Nanobody mutants against a histidine kinase from Bradymonadaceae: questions and answers

Target, a histidine kinase from Bradymonadaceae (possibly one domain of it): MNSMVGDLLNRKGRFVHSIDPGATVFDAISKMVDLSIGSLLVVDNTQALAGIITSTDYLKKVALQGRSSRTSFVIEIMNPDLVFINERFSIPRCLYLMTEHRVHYLPVLEDGELSGIISIGDCAREIAYDHDVTVQYFTDLIERRYPV
Starting nanobody, numbered sequentially along the chain: QVQLQESGGGLVQAGGSLRLSCAASGRTKRINAMGWFRQAPGKEREFVAAISRITGSTKYVDSVKGRFTISRDNSKNTVYLEMNSLKPEDTAVYYCGANEGYLSQMRRVSDVDYWGQGTQVTVSS

Modelled complex:
Amino acid sequence: MNSMVGDLLNRKGRFVHSIDPGATVFDAISKMVDLSIGSLLVVDNTQALAGIITSTDYLKKVALQGRSSRTSFVIEIMNPDLVFINERFSIPRCLYLMTEHRVHYLPVLEDGELSGIISIGDCAREIAYDHDVTVQYFTDLIERRYPV
Amino acid sequence: QVQLQESGGGLVQAGGSLRLSCAASGRTKRINAMGWFRQAPGKEREFVAAISRITGSTKYVDSVKGRFTISRDNSKNTVYLEMNSLKPEDTAVYYCGANEGYLSQMRRVSDVDYWGQGTQVTVSS
């Protein structure tokens, strides 16, 4: 695998959807549903990164606890203990970290600044893309050396 | 390579206060969290407090909650430990620790990638 996180972000885009720690969980899950995404970065009113909230956090900490998402707040259920990467991480290493730490999303920081976010699905698509490009490269090389 | 330099230790009477500082130098952009551990004579090094350089999240061991406050100044690559209502059992060598890589916080000795040389805190009766 030759792809790095930076290459993936260049293909996927770098915008990261966020939410305030004082927002309701209902607002967070509504935004996730509307955008068809499974996580939001939590960024406070000073634009500082405070954590990450996922749909799994809602399920485990609100829905399954019998709480209301309308009266629960993002800061109460978010994970402030991030697992994160930089743009020079390989895609297989990202999958390893996701598996090891049981997370489906990794924020990307470069020089202390948010550069993007990747999901396990993004990694899977990048592996499939990189595999096709690698296969085509070797196929072209073989056909040039051993023409029919 | 990161170097950590502690300061602010000393001798203080029970009930008193001290402020520890830890300045990081070198390749500090990879540091994700900084904090304090302590080791009393004959005991293992134990976690005291840590703060994420990324999120500002703080963690404390239960025995210091409400008495100790950790804070950061990212522009100076420095963390501070304000120690109030000090007790004789707080007597120890206090070590600054820092971690890097992919974790934004630390709680265990095994999470620490860089150690300072330590500063002595002595609390007399």
Every structure and every outcome below is computed, a model's estimate of binding rather than a measurement.

Q: The first reference is the starting nanobody. What does S57→F, a small polar serine replaced by a large aromatic ring in CDR2, do to it?

A: The mutant is less likely to bind, by the model, so the starting nanobody stays the reference. Neither version is placed on the target with any confidence, so there are no trustworthy contacts at position 57 to compare, and the drop goes unexplained.

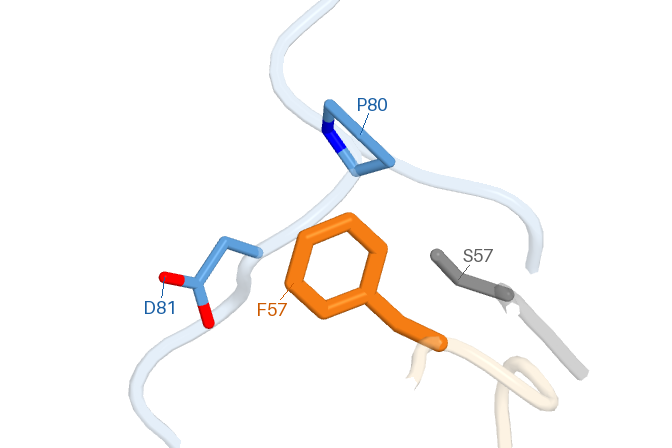
Close-up of S57→F, with the old side chain in gray, the new one in orange and the target's P80 and D81 in blue. The close-ups each come from a single predicted structure, whose polar contacts are dashed; the text follows the consensus of the predictions, so the two can differ.

Q: What does L103→I do in CDR3, where one greasy side chain replaces another of the same size but different branching?

A: This substitution is predicted to boost binding, and the mutant becomes the new reference. The binder now has a confident pose, in which its I103 rests against the target's H101. Because L103 had no reliable pose before, the contacts can't show why isoleucine does better.

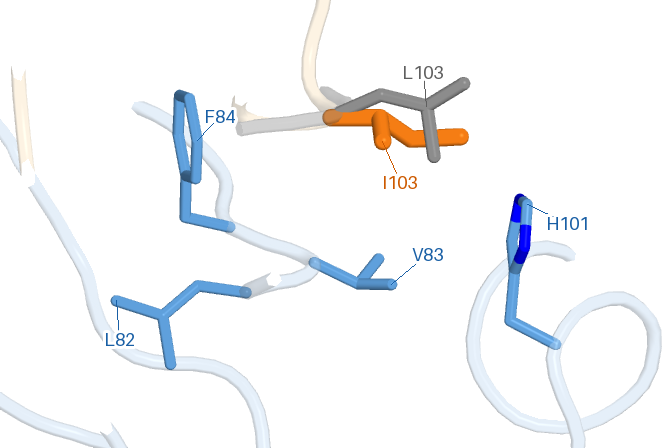
Close-up of L103→I, with the target's L82, V83, F84 and H101.

Q: On the reference with I103, what happens with S57→F + Y102→G, which adds an aromatic ring in CDR2 and removes one from CDR3?

A: The pair is more likely to bind, by the model, and both substitutions are carried forward. Before, the binder's S57 touched the target's P80 and hydrogen-bonded to D81; F57 now lies against both residues. Y102 had packed against the target's L97 and H101 and shared a backbone-to-backbone hydrogen bond with F84, whereas G102 makes only slight contact with L82 and F84. The whole pose shifts. The binder's I103 and S104 now meet the target's D81, S104 through both its backbone and its side chain, while S104 gives up its bonds to L82 and N32 its packing on F84. One likely factor is that glycine, having no side chain, lets CDR3 settle differently, but the pair was tested together and neither half can claim the gain. S57→F did not help by itself on the starting nanobody.

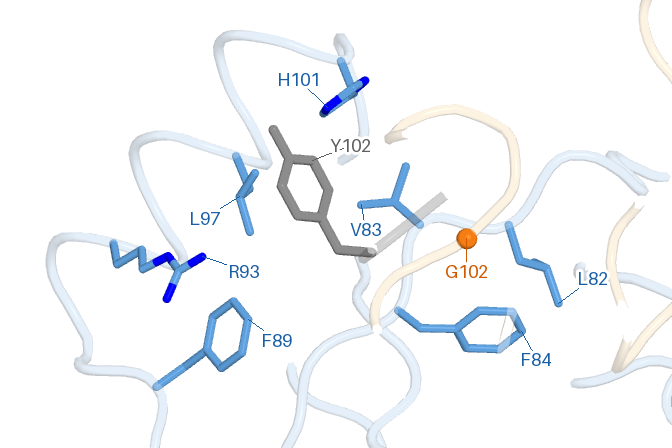
Close-up of Y102→G, with the target's L82, V83, F84, F89, R93, L97 and H101.

Q: What does K59→R + I103→Y do, with one positive charge swapped for another in CDR2 and an aliphatic side chain for an aromatic one in CDR3?

A: This mutant is less likely to bind, by the model, and the reference is unchanged. R59 keeps the salt bridge that K59 made with the target's D81, as expected when the charge is preserved. Y103 moves from D81 to H101. Around it, the binder's G102 and S104 gain contacts with the target's L82 and F84, but S104 loses its backbone hydrogen bond to D81 and Q105 loses its bond to the backbone of F84. With contacts both won and lost, the list doesn't settle why the result is worse, or which substitution is responsible.

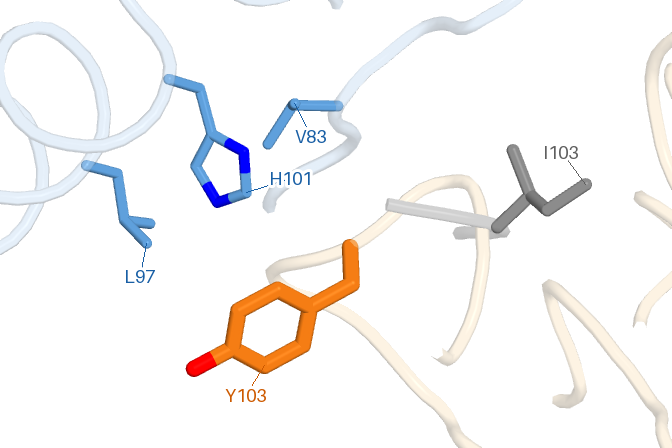
Close-up of I103→Y, with the old binder laid onto the new pose and the target's V83, L97 and H101.

Q: What does Q105→T do, a shorter polar side chain in CDR3?

A: It is predicted to diminish binding, so Q105 remains in the reference. Q105 packs on the target's V83 and its side chain hydrogen-bonds to the backbone of F84. T105 does neither and sits against H101 instead, although the neighbouring G101 of the binder gains a backbone-to-backbone bond with F84. A plausible reason is reach: threonine is shorter than glutamine.

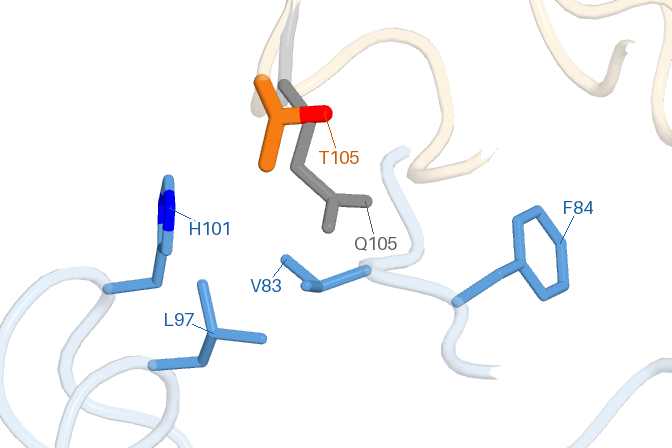
Close-up of Q105→T, with the target's V83, F84, L97 and H101.

Q: What does N32→V do, where CDR1 trades a polar amide for a small greasy side chain?

A: The mutant is far less likely to bind, by the model, and is not kept. The confident pose disappears. In the reference, N32 makes only light contact with the target's F84, L109 and G112, which is too little to account for so large a fall.

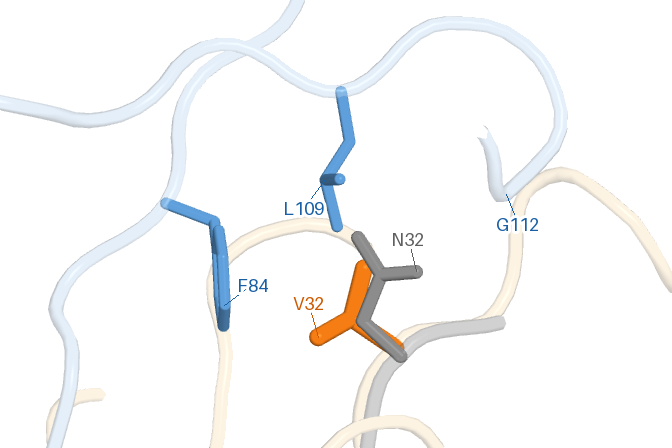
Close-up of N32→V, with the target's F84, L109 and G112.

Q: What of K29→Y + T55→Y + K59→E, which puts tyrosines in CDR1 and CDR2 and reverses a charge in CDR2?

A: Binding is predicted to diminish greatly, and the reference stands. All three binder residues had work to do. K29 packs on the target's D111 and shares a backbone-to-backbone hydrogen bond with G112; T55 packs on A50 and its side chain bonds to the backbone of P80; K59 forms a salt bridge with D81. The mutant has no confident pose. Glutamate at 59 would probably repel the acidic D81, but the three changes came together, so the damage can't be divided among them.

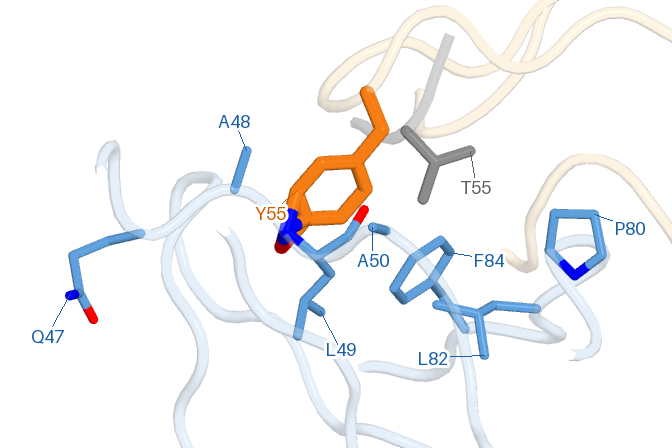
Close-up of T55→Y, with the target's Q47, A48, L49, A50, P80, L82 and F84.

Q: What does D111→E do in the binder's CDR3, keeping the negative charge but lengthening the side chain?

A: This mutant, too, is much less likely to bind, by the model, and the reference keeps D111. The only contact listed for the binder's D111 is an unfavorable one, its charge lying close to the like charge of the target's E100. Glutamate has the same charge, and its pose is not reliable, so the contacts don't explain the size of the loss.

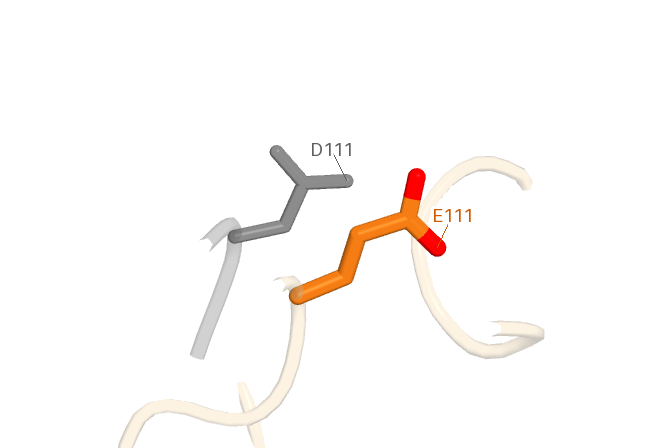
Close-up of D111→E in the binder, with no target residue near enough to be drawn.

Q: What does F57→L do, keeping position 57 in CDR2 greasy but taking away its ring?

A: It is predicted to diminish binding sharply, and F57 stays. The phenylalanine lies against the target's P80 and D81, and with leucine the confident pose is gone. Leucine is hydrophobic too, so the likely loss is the broad, flat aromatic surface.

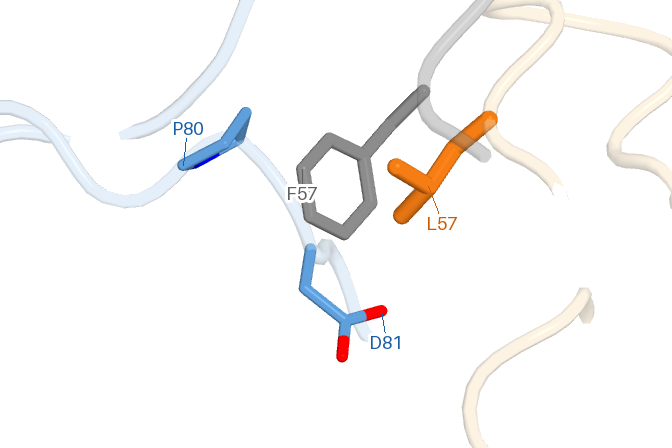
Close-up of F57→L, with the target's P80 and D81.

Q: And F57→D, a small, negatively charged side chain at the same place?

A: Again the mutant is far less likely to bind, by the model, and again no confident pose survives. F57 remains in the reference. Aspartate offers no ring to lie on P80, and it would probably be repelled by the target's own acid, D81.

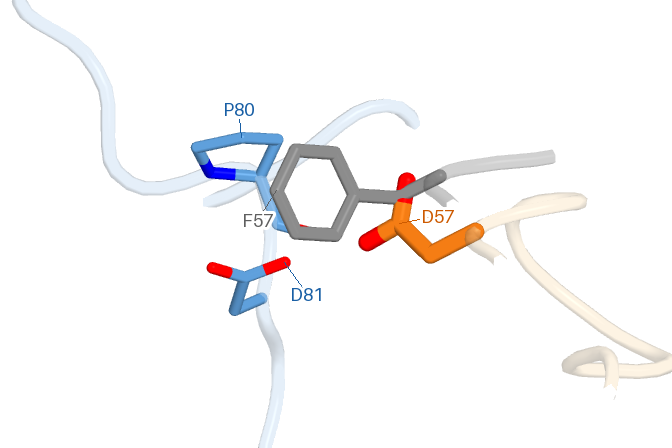
Close-up of F57→D, with the target's P80 and D81.

Q: What does I54→V do, trimming one carbon from a greasy side chain in CDR2?

A: Almost nothing: the mutant is about as likely to bind as the reference, by the model, and I54 is retained. The isoleucine packs on the target's L49, F84 and L109; valine still packs on L49 and F84 but lets go of L109. The two side chains are close in size and equally greasy, which fits so small an effect.

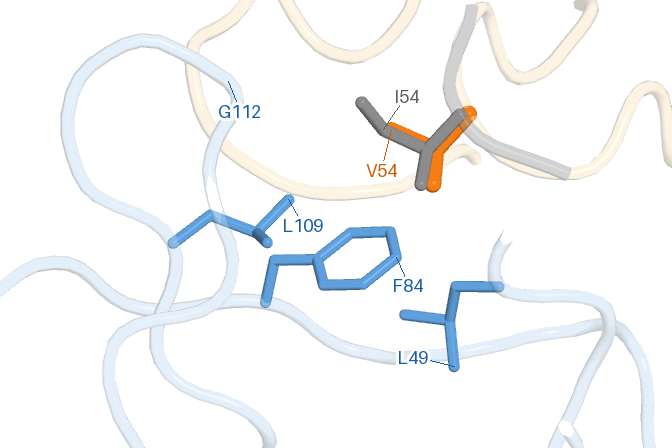
Close-up of I54→V, with the target's L49, F84, L109 and G112.

Q: What does R30→E do, turning a positive charge in CDR1 into a negative one?

A: The substitution is predicted to diminish binding by a wide margin, so R30 stays. This is a surprise on the listed contacts, since R30 sits near the like charge of the target's R88, and glutamate might have been expected to suit that arginine better. The mutant's pose is not confident, and the contacts leave the result unexplained.

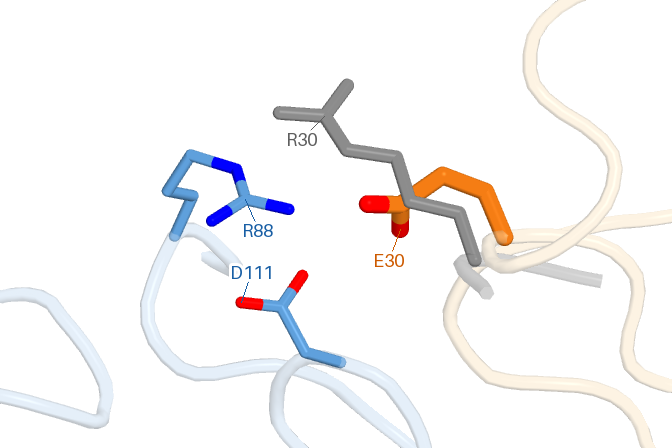
Close-up of R30→E, with the target's R88 and D111.

Q: What does E100→N + Q105→F do, removing a charge from the binder's CDR3 and adding a ring to it?

A: Together they make the mutant far less likely to bind, by the model, and neither is adopted. The binder's E100 only grazes the target's N86 and R88, and N100 has no lasting contact. F105 still packs on V83 and adds L97, but the hydrogen bond from Q105 to the backbone of F84 is lost, as is the one from the backbone of S104 to D81. G101 gains a backbone-to-backbone bond with F84. Phenylalanine's side chain can't hydrogen-bond as glutamine's does, which may contribute, but the two effects aren't separated.

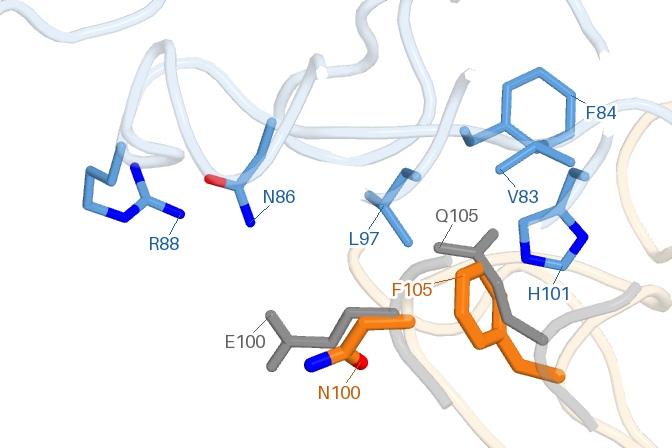
Close-up of Q105→F and E100→N, with the target's V83, F84, N86, R88, L97 and H101.

Q: What about R30→E + I103→L + Q105→R, one change in CDR1 and two in CDR3?

A: The outcome is a large predicted loss of binding, and the reference is untouched. The contacts that I103 makes with the target's D81, and Q105 with V83 and the backbone of F84, are no longer placed with confidence. R30→E brought a similar fall when tested alone, so this mutant says little about L103 or R105.

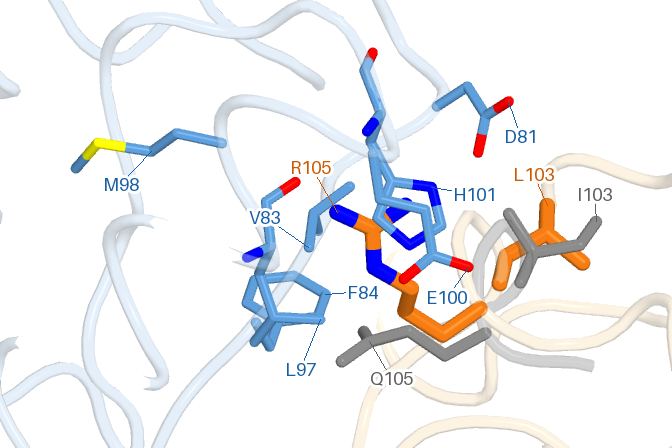
Close-up of Q105→R and I103→L, with the variant laid onto the earlier design's pose and the target's D81, V83, F84, L97, M98, E100 and H101.

Q: What does R108→Y do, replacing a positive charge in CDR3 with a neutral ring?

A: The mutant is far less likely to bind, by the model, and R108 is kept. This arginine forms a salt bridge with the target's E100. Tyrosine carries no positive charge to replace it, a likely reason for the fall and for the loss of a confident pose.

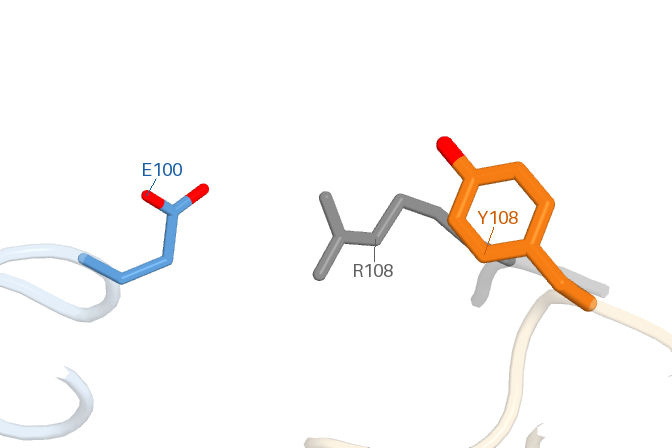
Close-up of R108→Y, with the target's E100.

Q: What does G102→M do, putting a long, greasy side chain where CDR3 has none?

A: Binding is predicted to diminish strongly, so glycine holds its place. G102 lies lightly against the target's L82 and F84, and the methionine mutant has no confident pose. The probable problem is size, with little room for a long side chain in this part of the loop.

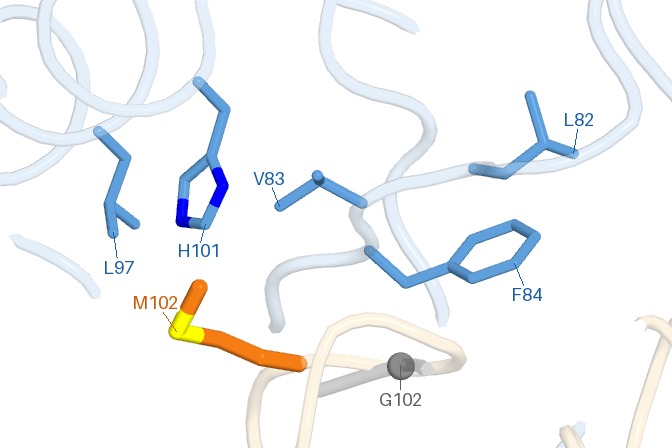
Close-up of G102→M, with the target's L82, V83, F84, L97 and H101.

Q: What does N32→V + I103→S + Q105→T do, combining one change in CDR1 with two smaller side chains in CDR3?

A: This mutant is more likely to bind, by the model, and becomes the new reference with all three substitutions. V32 packs on the target's F84. S103 and T105 touch their neighbours only lightly, T105 now near D81. The binder's G102 gains a backbone-to-backbone bond with F84, and S104 bonds to the backbone of L82 through both its backbone and its side chain. In exchange, K59 loses its salt bridge with D81, and S104 its backbone bond to D81. N32→V and Q105→T each did worse alone, so the benefit seems to depend on the combination, perhaps because the smaller side chains let CDR3 lie closer to the strand. I103→S was never tested by itself.

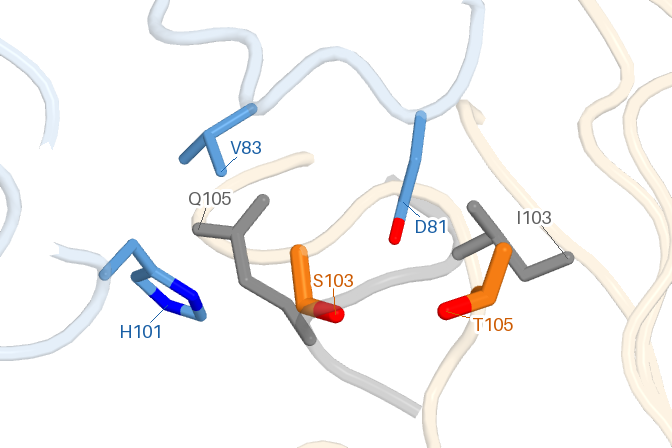
Close-up of Q105→T and I103→S, with the old binder laid onto the new pose and the target's D81, V83 and H101.

Q: What does A33→G do, removing a single methyl group from CDR1?

A: It is predicted to boost binding, and G33 joins the reference. Neither alanine nor glycine has a steady contact with the target, so any effect must be indirect. Elsewhere, the binder's T105 now packs on D81 and hydrogen-bonds to it, while S104 gives up its own side-chain bond to D81. That exchange accompanies the gain without clearly explaining it.

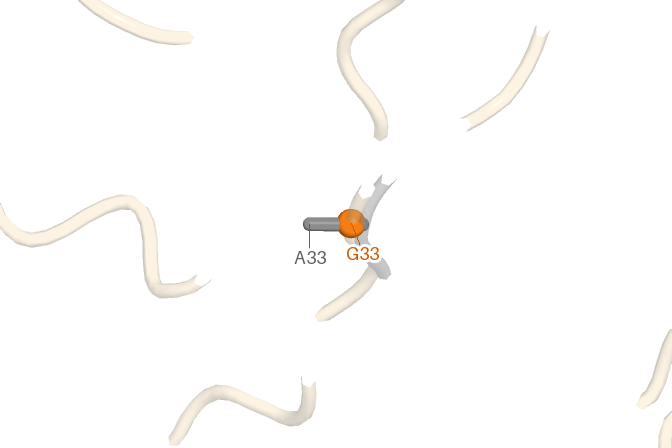
Close-up of A33→G, with no target residue near enough to be drawn.

Q: Which design is the best overall?

A: It is the mutant just described, carrying N32→V, A33→G, S57→F, Y102→G, L103→S and Q105→T relative to the starting nanobody. By the model it is far more likely to bind than that nanobody, and its predicted pose is confident. Whether it truly binds is unknown.

Best design: QVQLQESGGGLVQAGGSLRLSCAASGRTKRIVGMGWFRQAPGKEREFVAAISRITGFTKYVDSVKGRFTISRDNSKNTVYLEMNSLKPEDTAVYYCGANEGGSSTMRRVSDVDYWGQGTQVTVSS

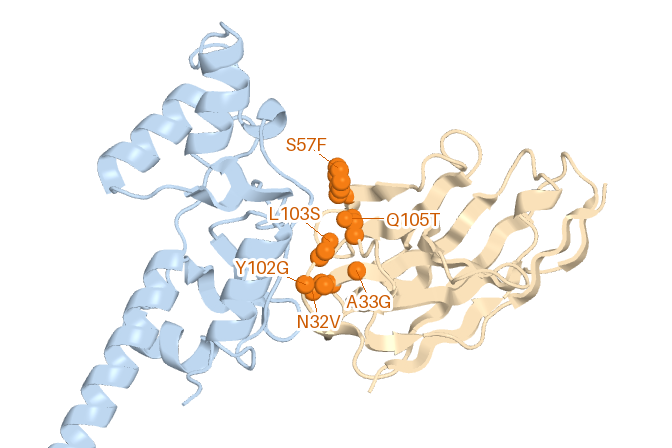
The whole final complex, with the target in pale blue, the binder in pale orange and the side chains that differ from the start as orange spheres.

Q: What does this target want from a binder?

A: The predictions favor an aromatic ring at position 57, lying on the target's P80 and D81. Leucine and aspartate both fare far worse there, though phenylalanine helped only in company with other changes. Position 54 wants a greasy, branched side chain against L49 and F84, and isoleucine or valine will do. T55 is worth keeping for its bond to the backbone of P80, though it was varied only alongside other residues.

In CDR3, the predictions favor glycine at 102, where methionine fares far worse, and serine at 104, which was never varied and bonds to the backbone of L82. Small polar side chains at 103 and 105 appear in the best design, but their value is tied to V32: threonine at 105 was a loss on the earlier background.

Positive charge suits the target's acids. R108 pairs with E100, and replacing it with tyrosine is costly; R107, never varied, pairs with D81. R30 should also stay positive: in the final pose it forms a salt bridge with the target's D111, despite lying near R88. Avoid placing new acids near D81, and leave the binder's own D111 alone, even though the contacts don't say why glutamate fails there. Above all, retest a substitution when its neighbours change, because N32→V went from a large predicted loss alone to part of a winning combination.